# Refining a minibinder against a Nostoc HEAT repeat protein

A phenylalanine stands out on one helix of the target, a PBS lyase HEAT domain repeat-containing protein from Nostoc. Both helices of a 65-residue minibinder began against this ring.

Target sequence: MHDWQYFFNHDRSDLNQGIYRIFEPEWKAEIVHWFSQKDVAKEQKEDFIQALIDCDDGCGDFYRYRAYFLAAEALSQFPECSLGDAIVEQLLKWSYAYFRQDKRDWQILPKPLVKTARKTLELTDRKRVIAAFVHLVHTTESRSILRVAAEKLGTLDPGNKSAIKVLFFGL

Starting binder: MSEVLRRLKSLKREILALDFIVEDEDLPSEVRERLRAILIRMGVQVKAAIEEAEAADAAEEEEQQ

Predicted complex (target, then binder):
């Protein structure tokens, strides 16, 4: 098996290299499986996740978001990741919290990127996703986001009290 | 300069959207590869333009001291 640093030896200054190796189709399943292996040290898994979420692709974020999505998928096989809550929370923000008042850095994301973020929520650590939706339901000031989040939460976690309060009691 | 920066960031978002569309669409491999190469080059140029505009805005703010 390749050392994970292999995937970051892409020469970012050479625009003719084409696709970063990490996003070639044959590698995704092997990478996600690697995170499930018990003989791989936790520190190595943590370092790879950190490199994915900090990816600076040199080409206008073409691979930055994809690397982040790959890190989120890896959480399904590596739920003990120390960055897991932060990753899922960021993914939720890209999926449902288009404009936040708390930072000027928040911009409307392109619809295809939002779609991919929402698909990635179905592939990441399910327990963390449920917890993140519960938090979003309790903290959002947007009624449209609240309704969508509560509906999604009710589907992901049938009988969830936070979802029931919103959907059936108008809270 | 603020309007230029705003428009460049909007352009970056559209290029990024196209990147995701090209990946998801059922395109011939050769066409997908050529489009991705073009979009990557556009992304690099727009990133450079954004950095230039940000530097110009920062210089203006310092001169207003």
């Amino acid at each position: 098996m390749h050392d994970w640093q292999y995937f970051f030896n892409h020469d970012r200054s050479d625009l003719n290299q084409g696709i970063y190796r990490i996003f070639e189709p044959e590698w995704k399943a092997e990478i996600v499986h690697w995170f499930s292996q018990k003989d791989v040290a936790k520190e190595q898994k943590e370092d790879f996740i950190q490199a994915l979420i900090d990816c600076d692709d040199g080409c206008g974020d073409f691979y930055r978001y994809r690397a982040y999505f790959l890190a989120a998928e890896a959480l399904s096989q590596f739920p003990e990741c120390s960055l897991g809550d932060a990753i899922v929370e960021q993914l939720l923000k890209w999926s449902y919290a288009y404009f936040r008042q708390d930072k000027r850095d928040w911009q409307i994301l392109p619809k295809p990127l939002v779609k991919t973020a929402r698909k990635t929520l179905e592939l990441t650590d399910r327990k963390r996703v449920i917890a993140a939706f519960v938090h979003l339901v309790h903290t959002t000031e947007s009624r449209s986001i609240l309704r969508v989040a509560a509906e999604k939460l009710g589907t992901l976690d049938p009988g969830n009290k936070s979802a029931i309060k919103v959907l059936f009691f108008g809270l | 300069m603020s309007e230029v920066l705003r428009r460049l960031k909007s352009l970056k978002r559209e290029i990024l959207a196209l990147d995701f569309i090209v990946e998801d669409e059922d395109l011939p491999s050769e066409v997908r590869e050529r489009l991705r190469a073009i979009l990557i080059r556009m992304g690099v140029q727009v990133k450079a333009a954004i950095e230039e505009a940000e530097a110009a805005d920062a210089a203006e703010e310092e001169e207003q001291q």

That phenylalanine, the target's F62, lay beside its C59, G60 and D61 loop. The site continued through Y65, R66 and F69 to P110, P112, L113 and T116. Each step mutated the current lead, meaning the best binder so far. All structures and outcomes here were computed by a model, and none was measured in an assay.

## 1. Positions 17, 20, 39 and 40

With A to D at position 17, F to V at 20, L to I at 39 and I to V at 40, the binder was predicted to bind far less tightly. The model could not place it reliably, and the starting design stayed. The binder's A17 had rested on the target's P110 and P112, while its F20 spanned R66, F69, P112, L113 and T116. Adding charge and removing a ring there plausibly hurt, although the two mutations facing the target's F62 may have contributed.

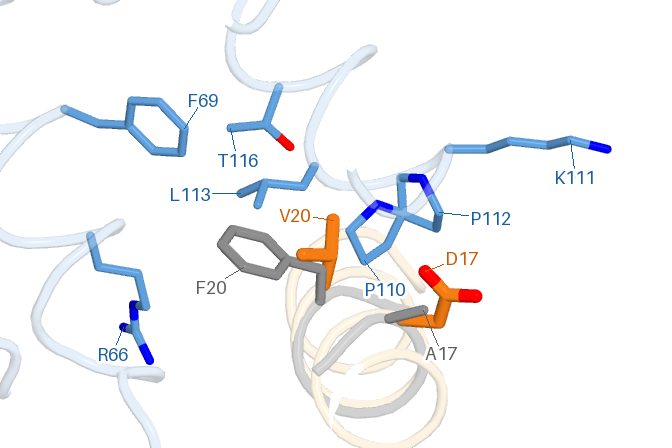
Binder mutations F to V at 20 and A to D at 17 near target F69, P110 and L113, with old side chains gray, new ones orange and target residues blue. The close-ups each come from a single predicted structure, whose polar contacts are dashed; some don't hold up in repeat predictions, and the text doesn't count them.

## 2. Positions 16, 23, 37 and 62

L to I at position 16, E to V at 23, A to S at 37 and E to A at 62 brought a large predicted improvement, and all were carried forward. Binder residue 16 kept the target's Y65 and exchanged L113 for F62, while the binder's A17 picked up L113. Its V23 only grazed the target's R66, and positions 37 and 62 made no lasting contact. A better nonpolar fit was plausible, but no single mutation could be credited.

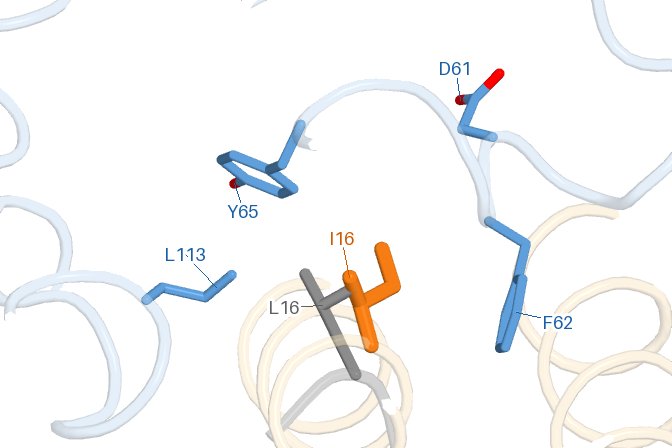
L to I at binder position 16, with target F62, Y65 and L113.

## 3. Position 33

With E to R at position 33, predicted affinity rose, and this became the current lead. Neither side chain held a steady contact with the target, although the binder's K12 gained a hydrogen bond to the backbone of target G60. The charge reversal may have suited the target's acidic E24 and E26 from a distance, but direct contacts did not explain the gain.

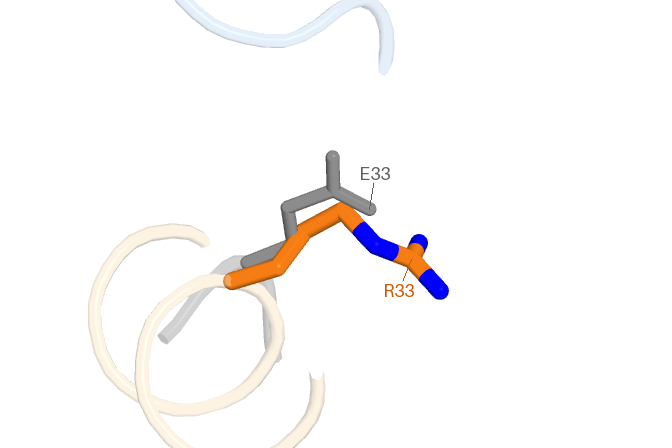
E to R at binder position 33, with no target residue close enough to draw.

## 4. Positions 9 and 10

Under K to T at position 9 and S to A at 10, the modelled interface became neither stronger nor weaker. Both positions stayed clear of lasting target contact, and the current lead remained.

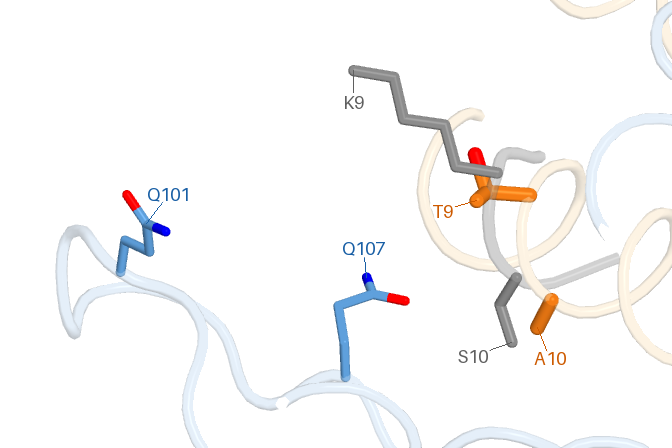
K to T at binder position 9 and S to A at 10, with target Q101 and Q107.

## 5. Positions 12, 14, 16 and 19

The model estimated that K to E at position 12, E to T at 14, I to V at 16 and D to L at 19 greatly diminished binding, so none was kept. The binder's E12 put a negative charge beside the target's D61, replacing a salt bridge, and its L19 could not pair with R66. Its T14 and V16 lost the target's P110 and F62, respectively, and the pose shifted. Poorer charge pairing probably shared the blame with lost packing.

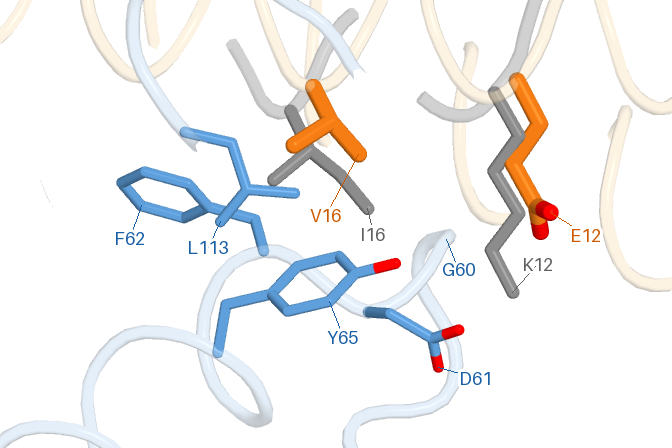
K to E at binder position 12 and I to V at 16, with target D61, F62 and Y65.

## 6. Position 12

For K to F at position 12, the model predicted essentially unaltered binding, leaving the current lead in place. The lysine's bonds to the target's G60 and D61 gave way to a ring that merely brushed those residues and F62. The salt bridge thus seemed dispensable, perhaps offset by new contacts elsewhere, such as binder R13 with target L109.

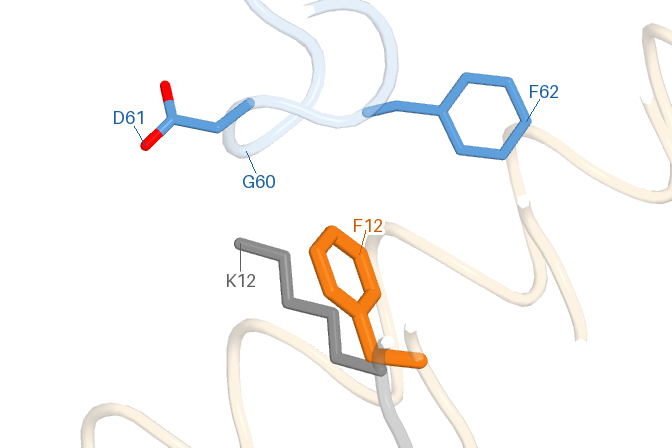
K to F at binder position 12, with target G60, D61 and F62.

## 7. Positions 13 and 39

With R to N at position 13 and L to I at 39, the binder was predicted to bind far less tightly, and the pair was dropped. Its N13 still met the target's P110 and added a hydrogen bond to Y65, while its I39 still met F62. These contacts did not explain the decline. Both new residues favor helices less than the old ones, which may have mattered.

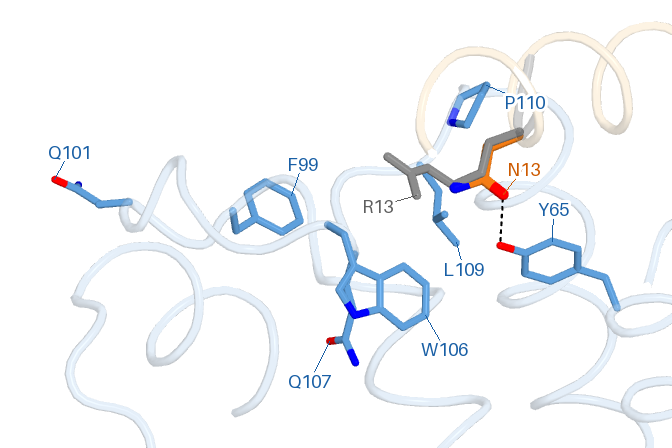
R to N at binder position 13, with target Y65, L109 and P110.

## 8. Positions 10, 13, 17 and 36

S to L at position 10, R to M at 13, A to F at 17 and R to M at 36 caused a steep predicted decline and were discarded. No trustworthy pose emerged. The binder's small A17 had nestled among the target's P110, P112 and L113, so a ring might not have fitted, but that mutation was not tested alone.

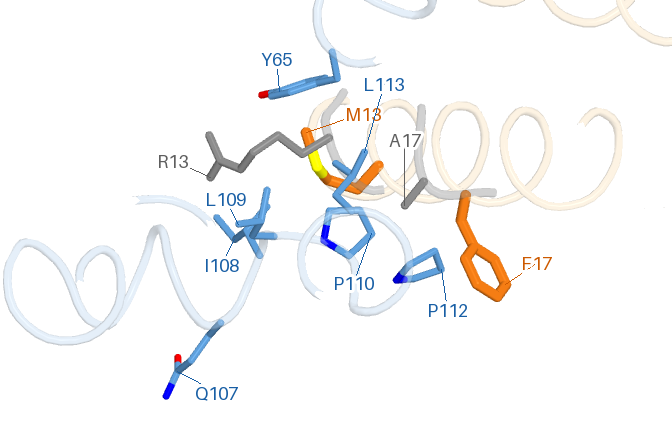
R to M at binder position 13 and A to F at 17, with target P110, P112 and L113.

## 9. Positions 12 and 15

With K to F at position 12 and I to L at 15, predicted affinity stayed about where it was, as did the current lead. The binder's F12 lay against the target's D61 and F62 in place of the lysine's polar bonds. Residue 15 only skimmed that F62 in either form, suggesting little preference between the isomers.

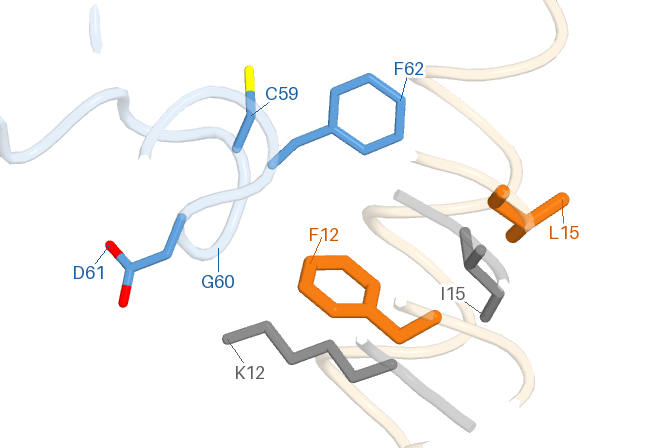
K to F at binder position 12 and I to L at 15, with target D61 and F62.

## 10. Positions 10, 12, 14 and 20

Under S to Q at position 10, K to R at 12, E to D at 14 and F to L at 20, the modelled interface became much weaker, and the set was rejected. The binder's Q10 bonded to the backbone of target I108, R12 kept the salt bridge to D61, and D14 loosened from P110. Its L20 gained the target's P112 but lost Y65, F69 and T116, suggesting that leucine covered too little of this patch.

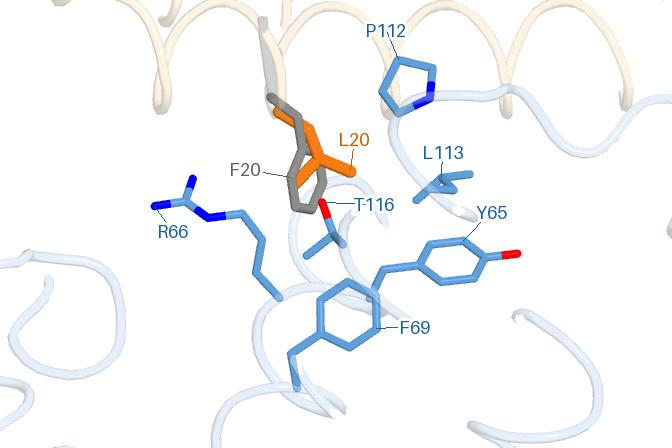
F to L at binder position 20, with target Y65, F69, P112 and T116.

## 11. Positions 14 and 20

The model estimated that E to S at position 14 and F to L at 20 sharply diminished binding, so neither was retained. The binder's L20 again lost the target's Y65, F69 and T116, and its S14 scarcely reached P110. The repeat cast suspicion on losing the ring, but both steps had also shortened residue 14.

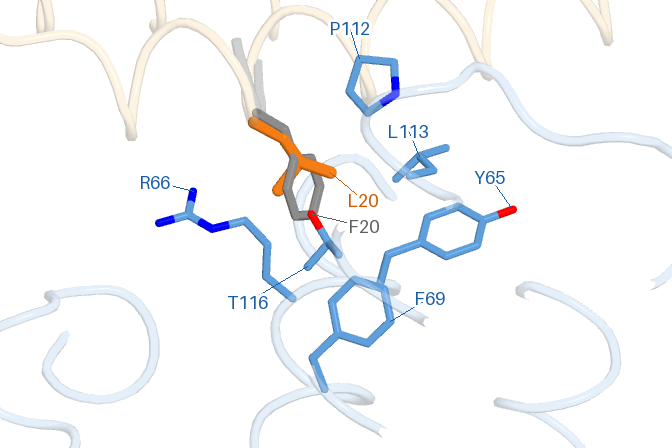
F to L at binder position 20, with target R66, F69, L113 and T116.

## 12. Positions 13, 20, 36 and 40

For R to G at position 13, F to L at 20, R to K at 36 and I to K at 40, the model predicted severely impaired binding, and the current lead stood. The pose was too uncertain to interpret. Besides removing the ring again, this step put a flexible glycine in a binder helix and a charge where isoleucine had met the target's C59 and F62. Any of these could have hurt.

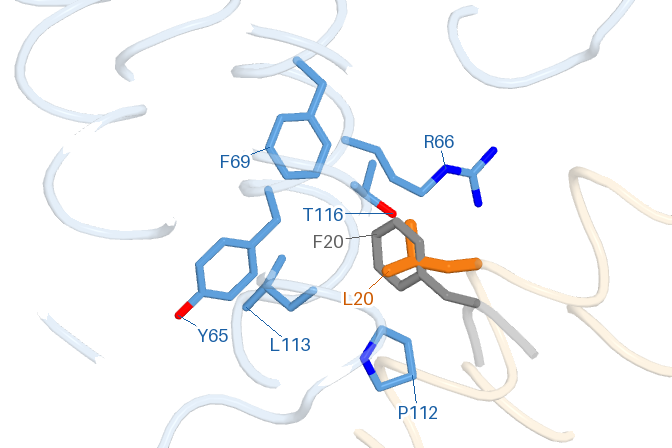
F to L at binder position 20, with target Y65, R66, F69 and L113.

## 13. Positions 12 and 13

With K to F at position 12 and R to L at 13, the binder was predicted to bind more tightly and became the current lead. Where arginine had met only the target's P110, leucine also reached Y65 and L109. The binder's F12 again touched lightly. Since that mutation alone had been neutral in step 6, the gain probably came from leucine fitting this largely nonpolar patch.

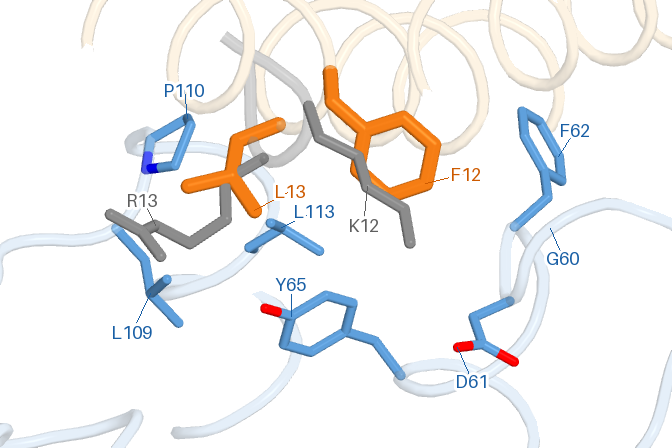
K to F at binder position 12 and R to L at 13, with target F62, Y65, L109 and P110.

## 14. Position 40

I to M at position 40 brought no predicted departure from the current lead and was not adopted. Methionine kept the target's C59, F62 and Y63 while trading G18 for L15, so either hydrophobic side chain seemed to suit this spot.

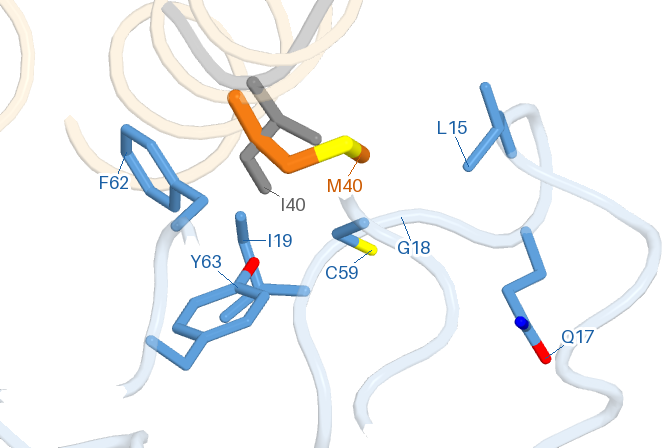
I to M at binder position 40, with target L15, C59, F62 and Y63.

## 15. Position 44

With V to A at position 44, predicted affinity fell, and valine was retained. It had sat against the target's C59, which alanine hardly reached. The binder's R32 and R36 also lost salt bridges to target E24. The missing methyl groups probably loosened the second helix's fit.

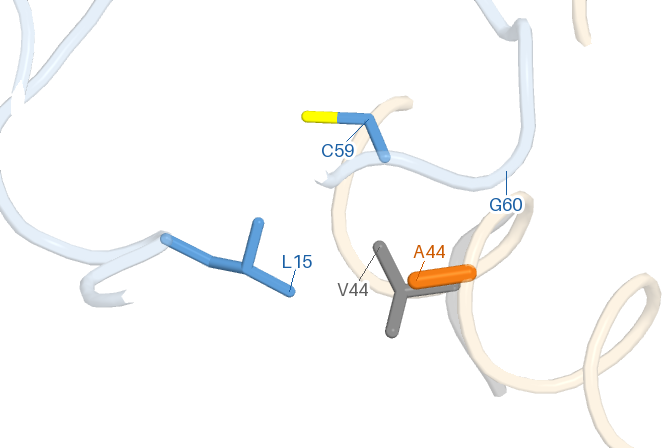
V to A at binder position 44, with target L15, C59 and G60.

## 16. Positions 40 and 47

Under I to M at position 40 and K to A at 47, the modelled interface held about the same strength, so the current lead stayed. The binder's M40 retained the target's C59, F62 and Y63. Its A47 still touched target G60 but gave up the salt bridge to D61, which apparently contributed little.

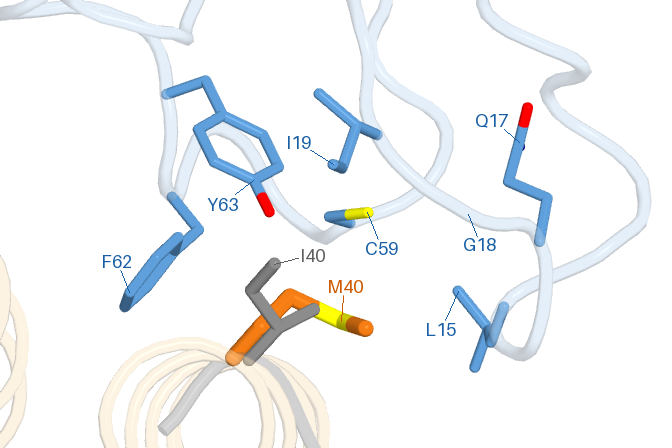
I to M at binder position 40, with target C59, F62 and Y63.

## 17. Position 1

The model estimated that M to E at position 1 did not appreciably change binding, and it was left out. Neither residue at this end of the binder engaged the target steadily.

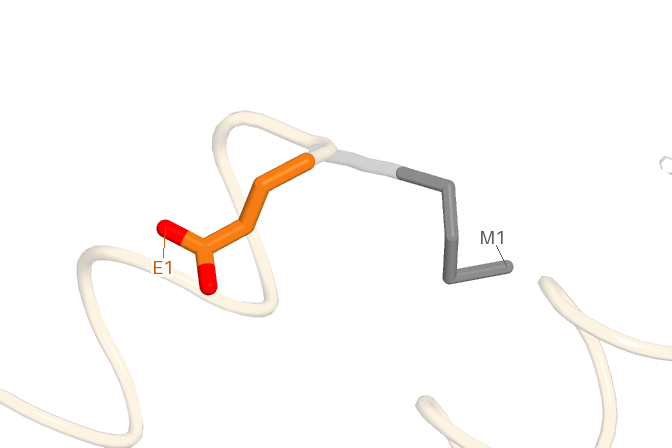
M to E at binder position 1, with the old binder laid onto the new pose and no target residue close enough to draw.

## What the target wants from a binder

The best design came from step 13 and carried the mutations of steps 2 and 3. Its modelled interface was confident, and its predicted binding far exceeded that of the start.

Final binder: MSEVLRRLKSLFLEIIALDFIVVDEDLPSEVRRRLRSILIRMGVQVKAAIEEAEAADAAEEAEQQ

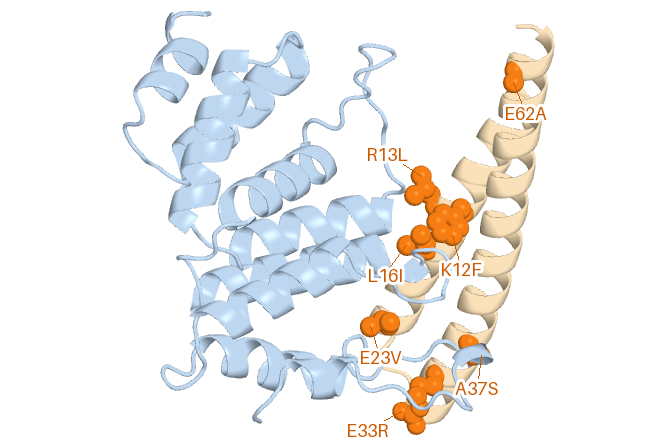
The final complex, with the target pale blue, the binder pale orange and side chains that differ from the start as orange spheres.

On the binder's first helix, the predictions favored a nonpolar face: L13 against the target's Y65, L109 and P110, I16 against F62, Y65 and L113, a small A17 by the prolines, and an aromatic F20 reaching F69 and T116. Every variant replacing A17 or F20 fared far worse, though always alongside other mutations.

On the second helix, they favored L39 and either isoleucine or methionine at 40 against the target's F62, with valine over alanine at 44 beside C59.

Charge complemented this core. The binder's D19 paired with the target's R66, and its R32 and R36 with E24. Arginine was preferred to glutamate at 33, where it finally touched target I19. Salt bridges to target D61 looked individually optional.

The predictions argued against shrinking the core side chains and, less certainly, against charge at binder positions 17 or 40, bulk at 17, or an acid facing the target's D61.